Substitutions in an antibody Fv against a head-tail adaptor protein

Target, a head-tail adaptor protein from Alphaproteobacteria: MIGALRHKIELLTPERTEDEAGGASIAYMPGPELWADVERLSSTRDFAGDRENRLKRIAATIRFRADIALGTRLVFAGETYETVSIESGDGREKRLTLICEEILS

Starting Fv: VH: QVQLLQGGAGLLKPSETLSLTCAVYGGSVSDYDWSWIRQPPGKGLEWIGEITYSGSTNYNPSLESRISISVDTSKNQVFLRVRFVTAADTAVYFCSGEMVEDPSSDDDNIWGQGTMVTVSS VL: DIVMTQSPLSLPVTPGEPASISCRSSQSLLDEFGIGELVWYLQKPGQAPHLLIYLTSDRASGVPGRFSGSGSGTDFTLKISRVEVEDVGVYYCMQVRQYPFTFGQGTKLEIK

This is the structural model for those sequences.
Amino acid sequence: MIGALRHKIELLTPERTEDEAGGASIAYMPGPELWADVERLSSTRDFAGDRENRLKRIAATIRFRADIALGTRLVFAGETYETVSIESGDGREKRLTLICEEILS
Amino acid sequence: QVQLLQGGAGLLKPSETLSLTCAVYGGSVSDYDWSWIRQPPGKGLEWIGEITYSGSTNYNPSLESRISISVDTSKNQVFLRVRFVTAADTAVYFCSGEMVEDPSSDDDNIWGQGTMVTVSS
Amino acid sequence: DIVMTQSPLSLPVTPGEPASISCRSSQSLLDEFGIGELVWYLQKPGQAPHLLIYLTSDRASGVPGRFSGSGSGTDFTLKISRVEVEDVGVYYCMQVRQYPFTFGQGTKLEIK
């Protein structure tokens, strides 16, 4: 679209469910779509140390909203990402930049 | 539902300044990126410029030296000025807003009704 | 500037039949993620344009499912699976990949 934020992302809504043993699992359901400005970042290696399994990373800049936290998941271009860092673009709370890593399925 | 109402003078002489307004009702001017688009009679559309929700402007190079776009949040309005008009500036002028946050909103892309501007010879 | 070329420029159609409009760009409209930054508008007679399709294939809110967009790189298509009388007007493609944003010449769809 014509505008400063020209990519589309979908936030995922976490839903906690209890299992029969009293534990819990989290399922991620479709949530709102947002305009964003997405930039590709350099990839990182996964925690298993496999140098051939590199995780994609993106920076997604959105208009400020209060429901964004570390661990927030989103879908962009068919890939699922998890927020590992949040950066405010200025002190006026107009936008947020989510630093996200790919979740491999 | 967000609506746009355009205003401003429609008949100009060459060298005058075109001044148009776009008033926002039922929503906030701050929630949109704003564009101006013009259409000469019987012709196609031309994008002439934008102002983003953060205040950055981008202008079509064909008009860049003569154009300014601004927002007044206290009046909830968007403005277009085009200096030194000629007959080539005769067109219907549209303001258009694109919702900054939500692509699925019923108000995701809104247009004013258009203002016919005629520059006499 | 990126030049946008539409074909056909005039498209008479019988209600109930399909329609297809082509839009070609002078440069690729793909962003770094492979997403085409191409928009379709309809301008009904006497009205401002309104958004039909964005990001090549996504329908805007309230746009009927009979409208679909597709394409890649430089070649884009708008299809109407069954034309209705209310679909009359001029269809424009627009690239939003780089400034200045540019429109195609328009395709006038008419009922014959």
């Amino acid at each position: 679209m014509i505008g400063a934020l020209r990519h589309k992302i979908e936030l995922l809504t976490p839903e906690r469910t209890e299992d029969e043993a009293g534990g819990a699992s989290i399922a991620y359901m479709p949530g709102p779509e947002l305009w964003a400005d997405v930039e590709r970042l350099s990839s990182t290696r996964d925690f298993a140390g496999d140098r051939e399994n590199r995780l994609k990373r993106i920076a997604a800049t959105i208009r400020f909203r209060a429901d964004i936290a570390l661990g927030t998941r989103l879908v962009f271009a068919g890939e699922t990402y998890e927020t590992v860092s949040i950066e405010s673009g200025d002190g006026r709370e107009k936008r947020l930049t989510l630093i996200c890593e790919e979740i491999l399925s | 539902q967000v609506q746009l109402l355009q205003g401003g003078a429609g008949l100009l002489k060459p060298s005058e300044t075109l001044s148009l307004t776009c008033a926002v009702y039922g929503g906030s001017v701050s929630d949109y990126d704003w564009s101006w688009i013009r259409q000469p009679p019987g012709k196609g559309l031309e994008w002439i410029g934008e102002i983003t929700y953060s205040g950055s402007t981008n202008y079509n190079p064909s008009l860049e030296s003569r154009i300014s776009i601004s927002v007044d949040t206290s009046k909830n309005q968007v403005f277009l000025r085009v200096r030194f008009v000629t007959a080539a500036d005769t067109a219907v002028y549209f303001c258009s807003g694109e919702m900054v946050e939500d692509p699925s909103s019923d108000d995701d892309n809104i247009w004013g009704q258009g203002t016919m501007v005629t520059v006499s010879s | 500037d990126i030049v946008m070329t539409q074909s056909p420029l005039s498209l008479p159609v019988t209600p109930g039949e399909p329609a297809s409009i082509s839009c070609r760009s002078s440069q690729s409209l793909l962003d770094e993620f492979g997403i085409g930054e191409l928009v379709w508008y309809l301008q009904k007679p006497g009205q401002a344009p309104h958004l039909l399709i964005y990001l090549t294939s996504d329908r805007a809110s309230g746009v009927p499912g009979r409208f679909s967009g597709s394409g890649s790189g430089t070649d884009f298509t708008l299809k109407i699976s069954r034309v209705e009388v209310e679909d009359v007007g001029v269809y424009y493609c627009m690239q939003v990949r780089q400034y200045p944003f540019t429109f195609g010449q328009g395709t006038k769809l008419e009922i014959k």

The site comprises the target's N-terminal stretch from Met1 to Lys8, strand residues from Glu33 to Arg40, Phe76, and a basic patch that includes Arg63, Arg65, Lys94 and Arg95. Numbering is sequential along each chain. Binder residues are labelled VH or VL, and unlabelled residues belong to the target. All structures and binding outcomes here are computed predictions, not measurements. Each mutant is built on the baseline, the best design so far, and compared with it.

Mutant 1. The substitutions are VH S30T, VL F33P and VL E37D. VH Ser30 makes a backbone hydrogen bond to Arg63, VL Phe33 lies against Val38, Glu39, Arg40 and Phe76, and VL Glu37 grazes Arg6 and His7. With these installed, the Fv is predicted to be a far inferior binder, and the baseline stands. No reliable complex emerges. Proline removes a broad aromatic contact and may distort CDR-L1, though the other changes could contribute.

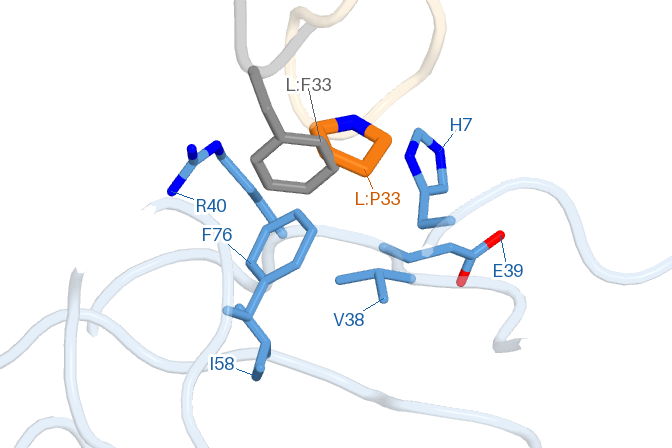
VL F33P near target Val38, Glu39, Arg40 and Phe76, with the old side chain gray, the new one orange and target residues blue. Each close-up shows one of several predicted models, with close polar atoms joined by dashes; the text counts only contacts that most of the models share.

Mutant 2. VH D102L replaces an aspartate at the edge of Glu33 and Trp35, and VL E32I a glutamate hydrogen-bonded to Arg40. The pair is classed as reducing predicted affinity and is dropped. The binding geometry becomes uncertain. Both positions trade an acid for a greasy side chain, and the one beside Arg40 may need its charge.

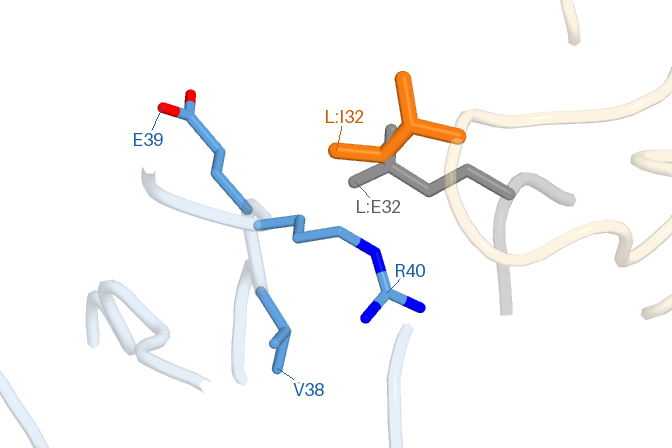
VL E32I beside target Val38, Glu39 and Arg40.

Mutant 3. VH E98F and VH M99D alter CDR-H3, where VH Glu98 rests against Met1 and Ile2 and VH Met99 brushes Trp35. Predicted affinity is higher, and this becomes the baseline. VH Phe98 keeps both neighbours and adds Trp35, while VH Asp99 stays peripheral. VH Trp111 now meets Met1, although hydrogen bonds to Glu33 and Lys8 disappear. An aromatic ring plausibly suits these nonpolar neighbours better than a carboxylate, but the two substitutions are not separated.

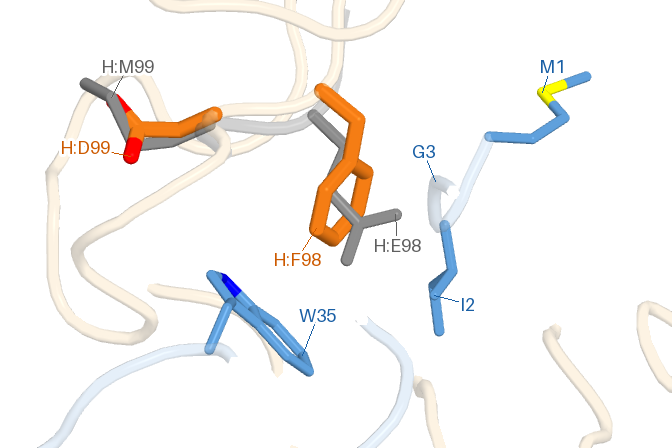
VH E98F and M99D with target Met1, Ile2, Gly3 and Trp35.

Mutant 4. This combines VH P103I, VL L55F and VL V96W. VH Pro103 sits against Lys8, Glu33, Leu34 and Trp35, VL Leu55 touches Trp35, and the VL Val96 backbone bonds to Arg6. The set appears strongly unfavorable to predicted binding and is discarded. VH Ile103 keeps its neighbours and adds a backbone bond to Glu33. VL Phe55 extends along Arg6 to Lys8, and VL Trp96 touches Ile2 and Arg6 without the hydrogen bond. The contacts do not explain so large a drop; crowding or lost loop rigidity might.

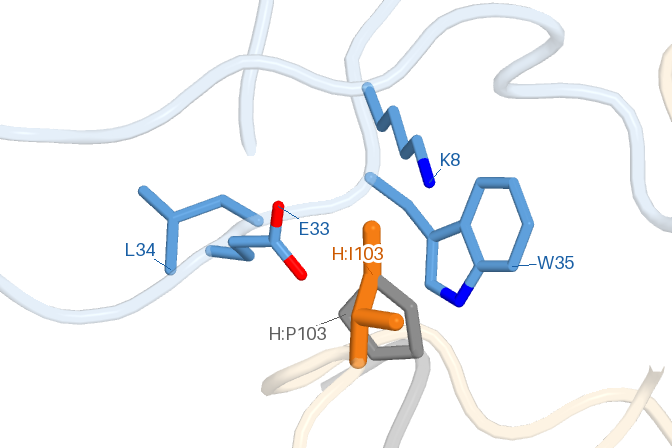
VH P103I with target Lys8, Glu33, Leu34 and Trp35.

Mutant 5. VH P103Y changes the same proline, and VL L55V shortens the leucine on Trp35. These likely make a much looser binder, so the baseline is kept. VH Tyr103 covers the proline's patch, but VL Val55 leaves Trp35 and only skims Arg6. VH Trp111 loses Met1, and VL Tyr54 loses Ile2. Thinner nonpolar contact and a less constrained CDR-H3 are both possible causes.

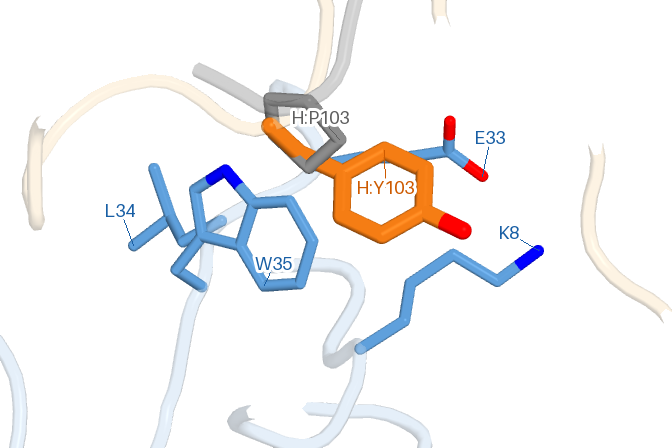
VH P103Y with target Lys8, Glu33, Leu34 and Trp35.

Mutant 6. VH D99V replaces an aspartate that just reaches Trp35, and VL D58H one that forms a salt bridge with Lys8. With both installed, the model gives a far inferior binder, and neither is kept. The Fv has no dependable placement on the target. Histidine is a poor charge partner for lysine, and valine may alter the shape of CDR-H3.

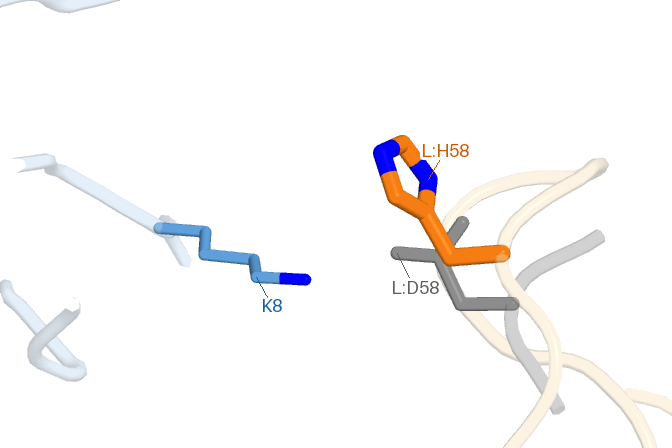
VL D58H beside target Lys8.

Mutant 7. VH F98D removes the ring touching Met1, Ile2 and Trp35, and VH P103F replaces the proline lying on Lys8 and Glu33 to Trp35. The computed result is reduced affinity, and the baseline holds. VH Asp98 hydrogen-bonds to the backbone of Met1 and Ile2 but misses Trp35, while VH Phe103 keeps the proline's neighbours. VH Trp111 and VL Tyr41 both lose Met1. The new polar bonds may not repay the lost packing, or the proline may again be missed.

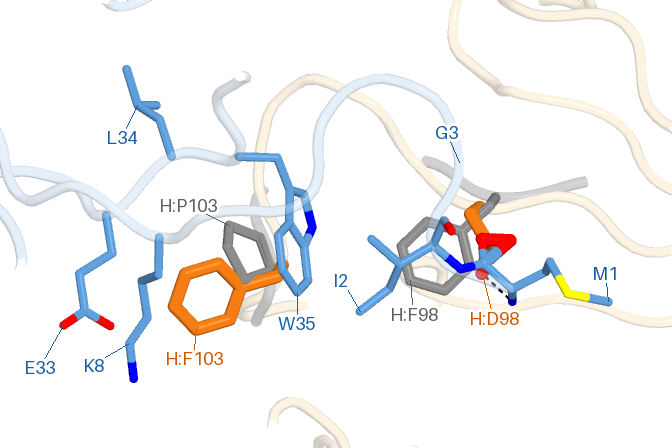
VH F98D and P103F with target Met1, Ile2, Lys8 and Glu33 to Trp35.

Mutant 8. The substitutions are VH S54Y, D102N and D108Y. VH Ser54 lightly touches Lys94 and Arg95, VH Asp102 borders Glu33 and Trp35, and VH Asp108 has no persistent contact. Modelled affinity rises, and all three enter the baseline. VH Tyr54 lies against Lys94 and Arg95 and hydrogen-bonds to Arg95 and the Met1 backbone. VH Tyr108 reaches Trp35, while VH Asn102 remains marginal. VH Phe98 shifts from Met1 toward Gly3. Aromatic faces suit long basic side chains and tryptophan alike, so the tyrosines are plausible contributors, as is removing an acid near Glu33.

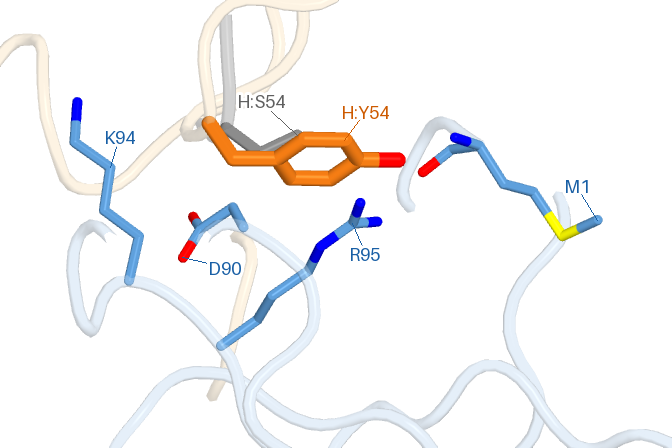
VH S54Y with target Met1, Asp90, Lys94 and Arg95.

Mutant 9. VH Y54F removes the hydroxyl from the tyrosine bonded to Arg95 and Met1, and VL I35A trims a side chain touching His7. The pair seems inconsequential for predicted binding, and the baseline is unchanged. VH Phe54 still lies on Lys94 and Arg95 without the hydrogen bonds, and VL Ala35 makes no steady contact. Unless the effects cancel, both the hydroxyl and the isoleucine are dispensable.

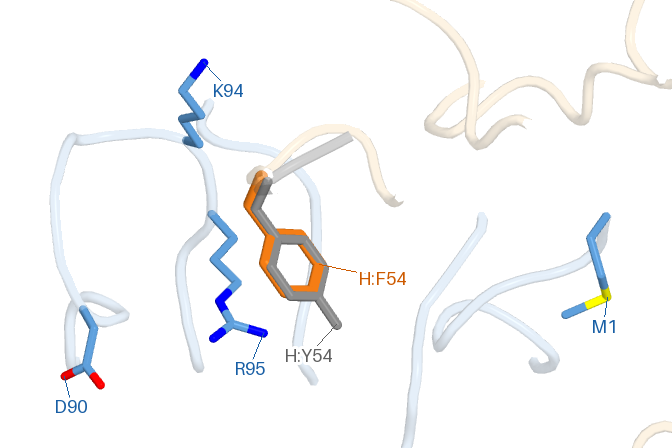
VH Y54F with target Met1, Asp90, Lys94 and Arg95.

Mutant 10. VH E101V replaces a glutamate that forms salt bridges with Arg63 and Arg65, touches Leu34 and bonds backbone to backbone with Trp35. VL V96I enlarges a valine against Leu5. Together they likely loosen binding, and they are dropped. VH Val101 retains the backbone bond and touches Arg63, but the salt bridges and Leu34 contact are gone. VL Ile96 meets Ile2 and bonds to Arg6 through its backbone. Lost charge pairing with the arginines is the simplest explanation.

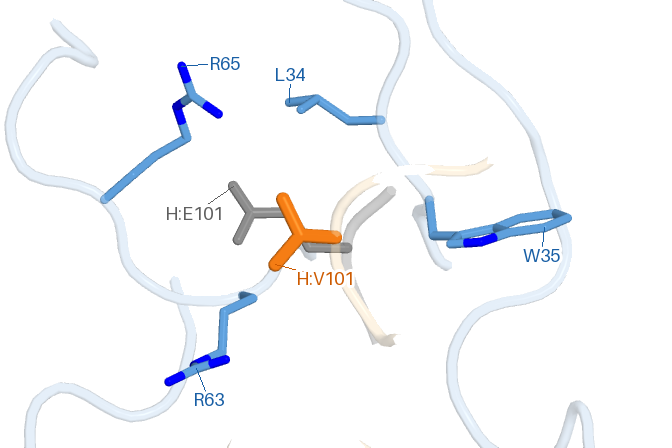
VH E101V with target Leu34, Trp35, Arg63 and Arg65.

Mutant 11. VH F98H changes the ring now against Gly3 and Ala4, and VH V100Y a valine against Arg63. The resulting Fv is predicted to be far inferior and is set aside. VH His98 touches Ile2 instead, while VH Tyr100 reaches Leu5 and hydrogen-bonds to Arg63. VH Ser30 loses its bond to Arg63, and VH Asp33 loses Ile2 and its salt bridge with Arg6. The bulky tyrosine may displace CDR-H1, and histidine may be too polar for its surroundings.

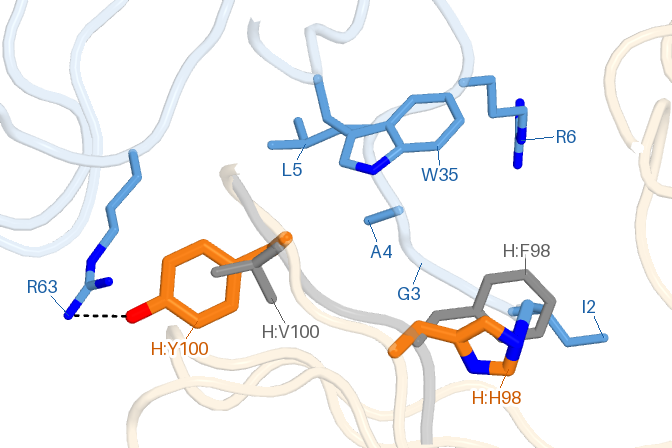
VH F98H and V100Y with target Ile2 to Arg6, Trp35 and Arg63.

Mutant 12. VH S30Y replaces the serine whose backbone bonds to Arg63, and VH F98W enlarges the ring on Gly3 and Ala4. The prediction classes this as affinity-reducing, leaving the baseline in place. VH Tyr30 touches Arg63 and Lys94 but lacks the hydrogen bond, and VH Trp98 moves to Ile2. VH Glu101 also loses its packing against Arg63. Either larger ring could be disturbing a close fit.

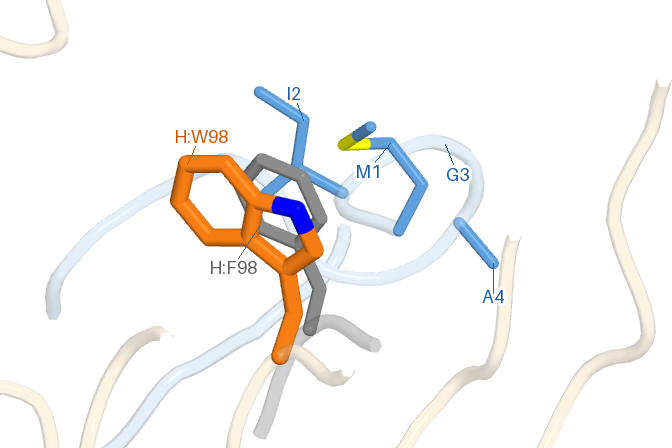
VH F98W with target Met1, Ile2, Gly3 and Ala4.

Mutant 13. VH N109D changes a residue with no lasting target contact, and VL Y99R one that grazes Met1. Computed affinity is higher, making this the baseline. VH Asp109 only skirts Met1 and Ile2, and VL Arg99 only skirts Ala4. Elsewhere, VH Ser96 bonds to the Met1 backbone, and VH Tyr53 gains Leu5 and a bond to the Ile62 backbone, while VH Asp33 loses Ile2 and Arg6. The benefit looks indirect, perhaps a reseating of the target's N-terminus, whose positive charge an aspartate could complement.

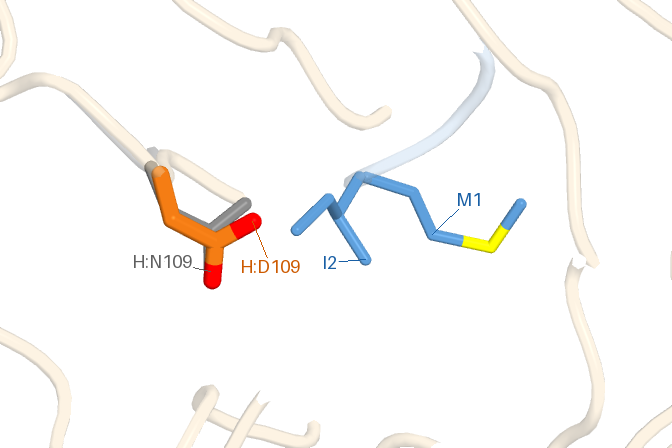
VH N109D near target Met1 and Ile2.

Mutant 14. VH Y53F alters a tyrosine that touches Leu5, Arg63, Lys94 and Arg95 and bonds to the backbone of Ile62 and Arg63. VL Y54I replaces a framework tyrosine against Ile2 and Trp35. The changes appear neutral for modelled binding and are not carried forward. Both new side chains keep the same neighbours, though VH Phe53 lacks the hydrogen bonds. Nonpolar contact seems to be the main requirement at these positions.

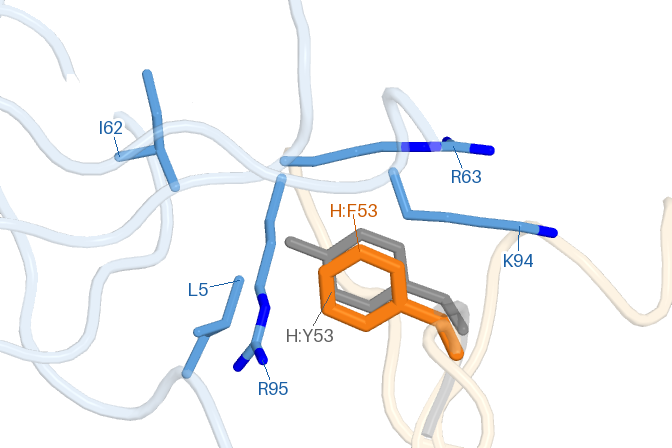
VH Y53F with target Leu5, Ile62, Arg63, Lys94 and Arg95.

Mutant 15. VH G97R adds a side chain where the backbone bonds to the Met1 backbone, and VL E32V replaces the glutamate against Arg40. This likely makes a much looser binder, and the baseline stays. The model finds no convincing complex. Arginine may crowd or repel the target's N-terminus. Alternatively, valine, like isoleucine earlier, may be a poor partner for Arg40.

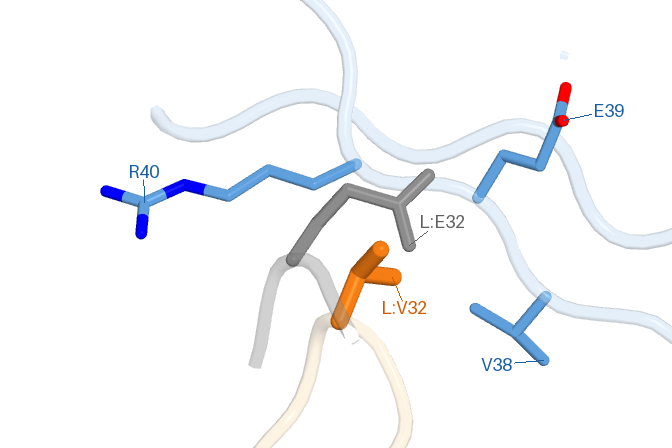
VL E32V beside target Val38, Glu39 and Arg40.

Mutant 16. The substitutions are VH G97F, VL F33L and VL L55H. VH Gly97 bonds to Met1, VL Phe33 spans Val38 to Arg40, Ile58 and Phe76, and VL Leu55 now touches Arg6 and His7. With these installed, an inferior binder is predicted, and none is kept. VH Phe97 preserves the backbone bond, and VL His55 bonds to the Arg6 backbone. VL Leu33 gains His7 but loses Glu39 and Ile58, and VH Ser30 and VH Tyr53 give up bonds to Arg63 and Ile62, respectively. Leucine may cover this patch less well, or the added bulk near Met1 may shift the fit.

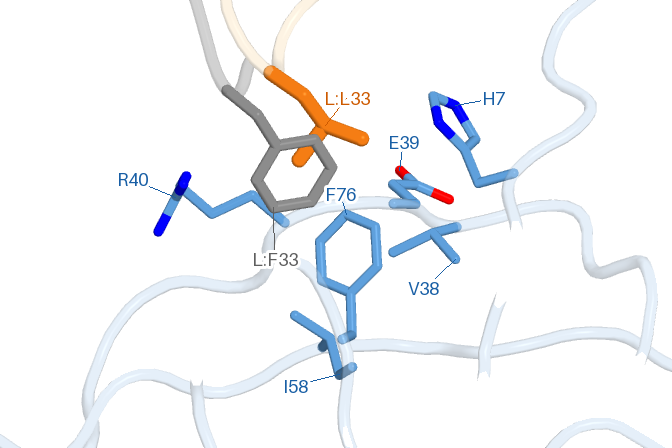
VL F33L with target His7, Val38, Glu39, Arg40, Ile58 and Phe76.

Mutant 17. This combines VH S30G, D31G and P103S. VH Ser30 bonds to Arg63, VH Asp31 forms a salt bridge with it, and VH Pro103 rests on Lys8 and Glu33 to Trp35. The set sharply reduces predicted affinity and is discarded. VH Gly30 keeps the backbone bond, but VH Gly31 cannot pair with Arg63. VH Ser103 bonds to the Glu33 backbone and packs only against Trp35, while VH Glu101 loses its bonds to Trp35 and Arg65. Lost charge pairing and floppier loops probably both contribute.

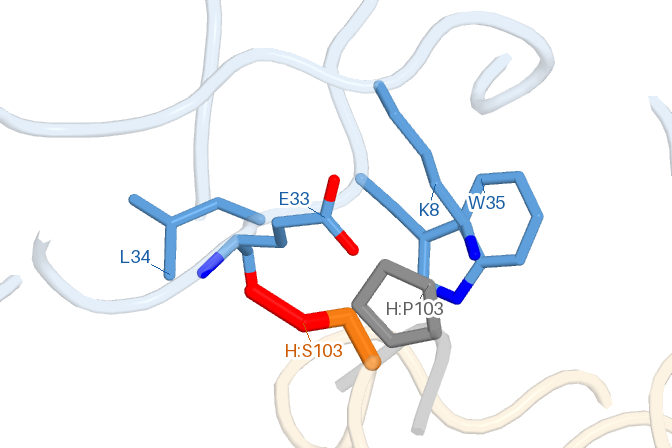
VH P103S with target Lys8, Glu33, Leu34 and Trp35.

The best design is mutant 13, which carries VH S54Y, E98F, M99D, D102N, D108Y and N109D with VL Y99R. It is predicted to bind far better than the starting Fv, with a confidently modelled interface.

Final Fv: VH: QVQLLQGGAGLLKPSETLSLTCAVYGGSVSDYDWSWIRQPPGKGLEWIGEITYYGSTNYNPSLESRISISVDTSKNQVFLRVRFVTAADTAVYFCSGFDVENPSSDDYDIWGQGTMVTVSS VL: DIVMTQSPLSLPVTPGEPASISCRSSQSLLDEFGIGELVWYLQKPGQAPHLLIYLTSDRASGVPGRFSGSGSGTDFTLKISRVEVEDVGVYYCMQVRQRPFTFGQGTKLEIK

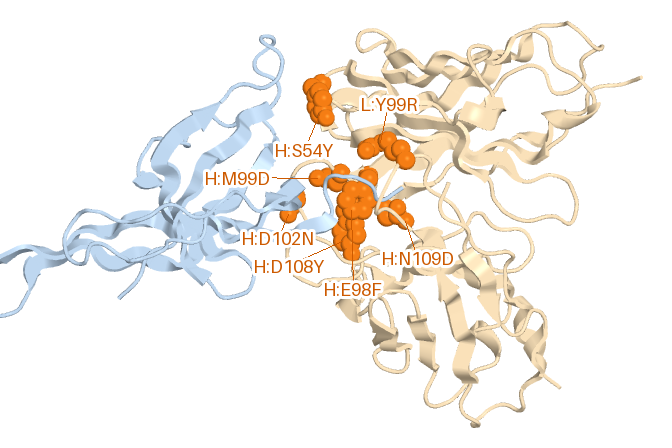
The final complex, with the target pale blue, the binder pale orange and side chains that differ from the start as orange spheres.

The predictions favor a binder that encloses the target's Met1 and Ile2 between VH and VL. Here that involves VH Phe98, framework residues such as VH Trp47, VH Trp111 and VL Tyr41, and backbone bonds to Met1 from VH Ser96 and VH Gly97. They also favor nonpolar cover for Trp35 from VH Pro103 and VH Tyr108, and a broad ring at VL 33 against Val38 and Phe76. The basic residues appear to want acids at VH 31 and VH 101 for Arg63 and Arg65, and probably at VL 32 for Arg40. Lys94 and Arg95 suit aromatic rings at VH 53 and VH 54, whose hydroxyls seem optional.

The predictions argue against removing those acids or VL Asp58, adding bulk at VH 97 or VH 100, and replacing VH Phe98, VH Pro103, VL Phe33 or VL Leu55, even when new contacts appear. Every mutant combines substitutions, so each preference for a single position remains an inference.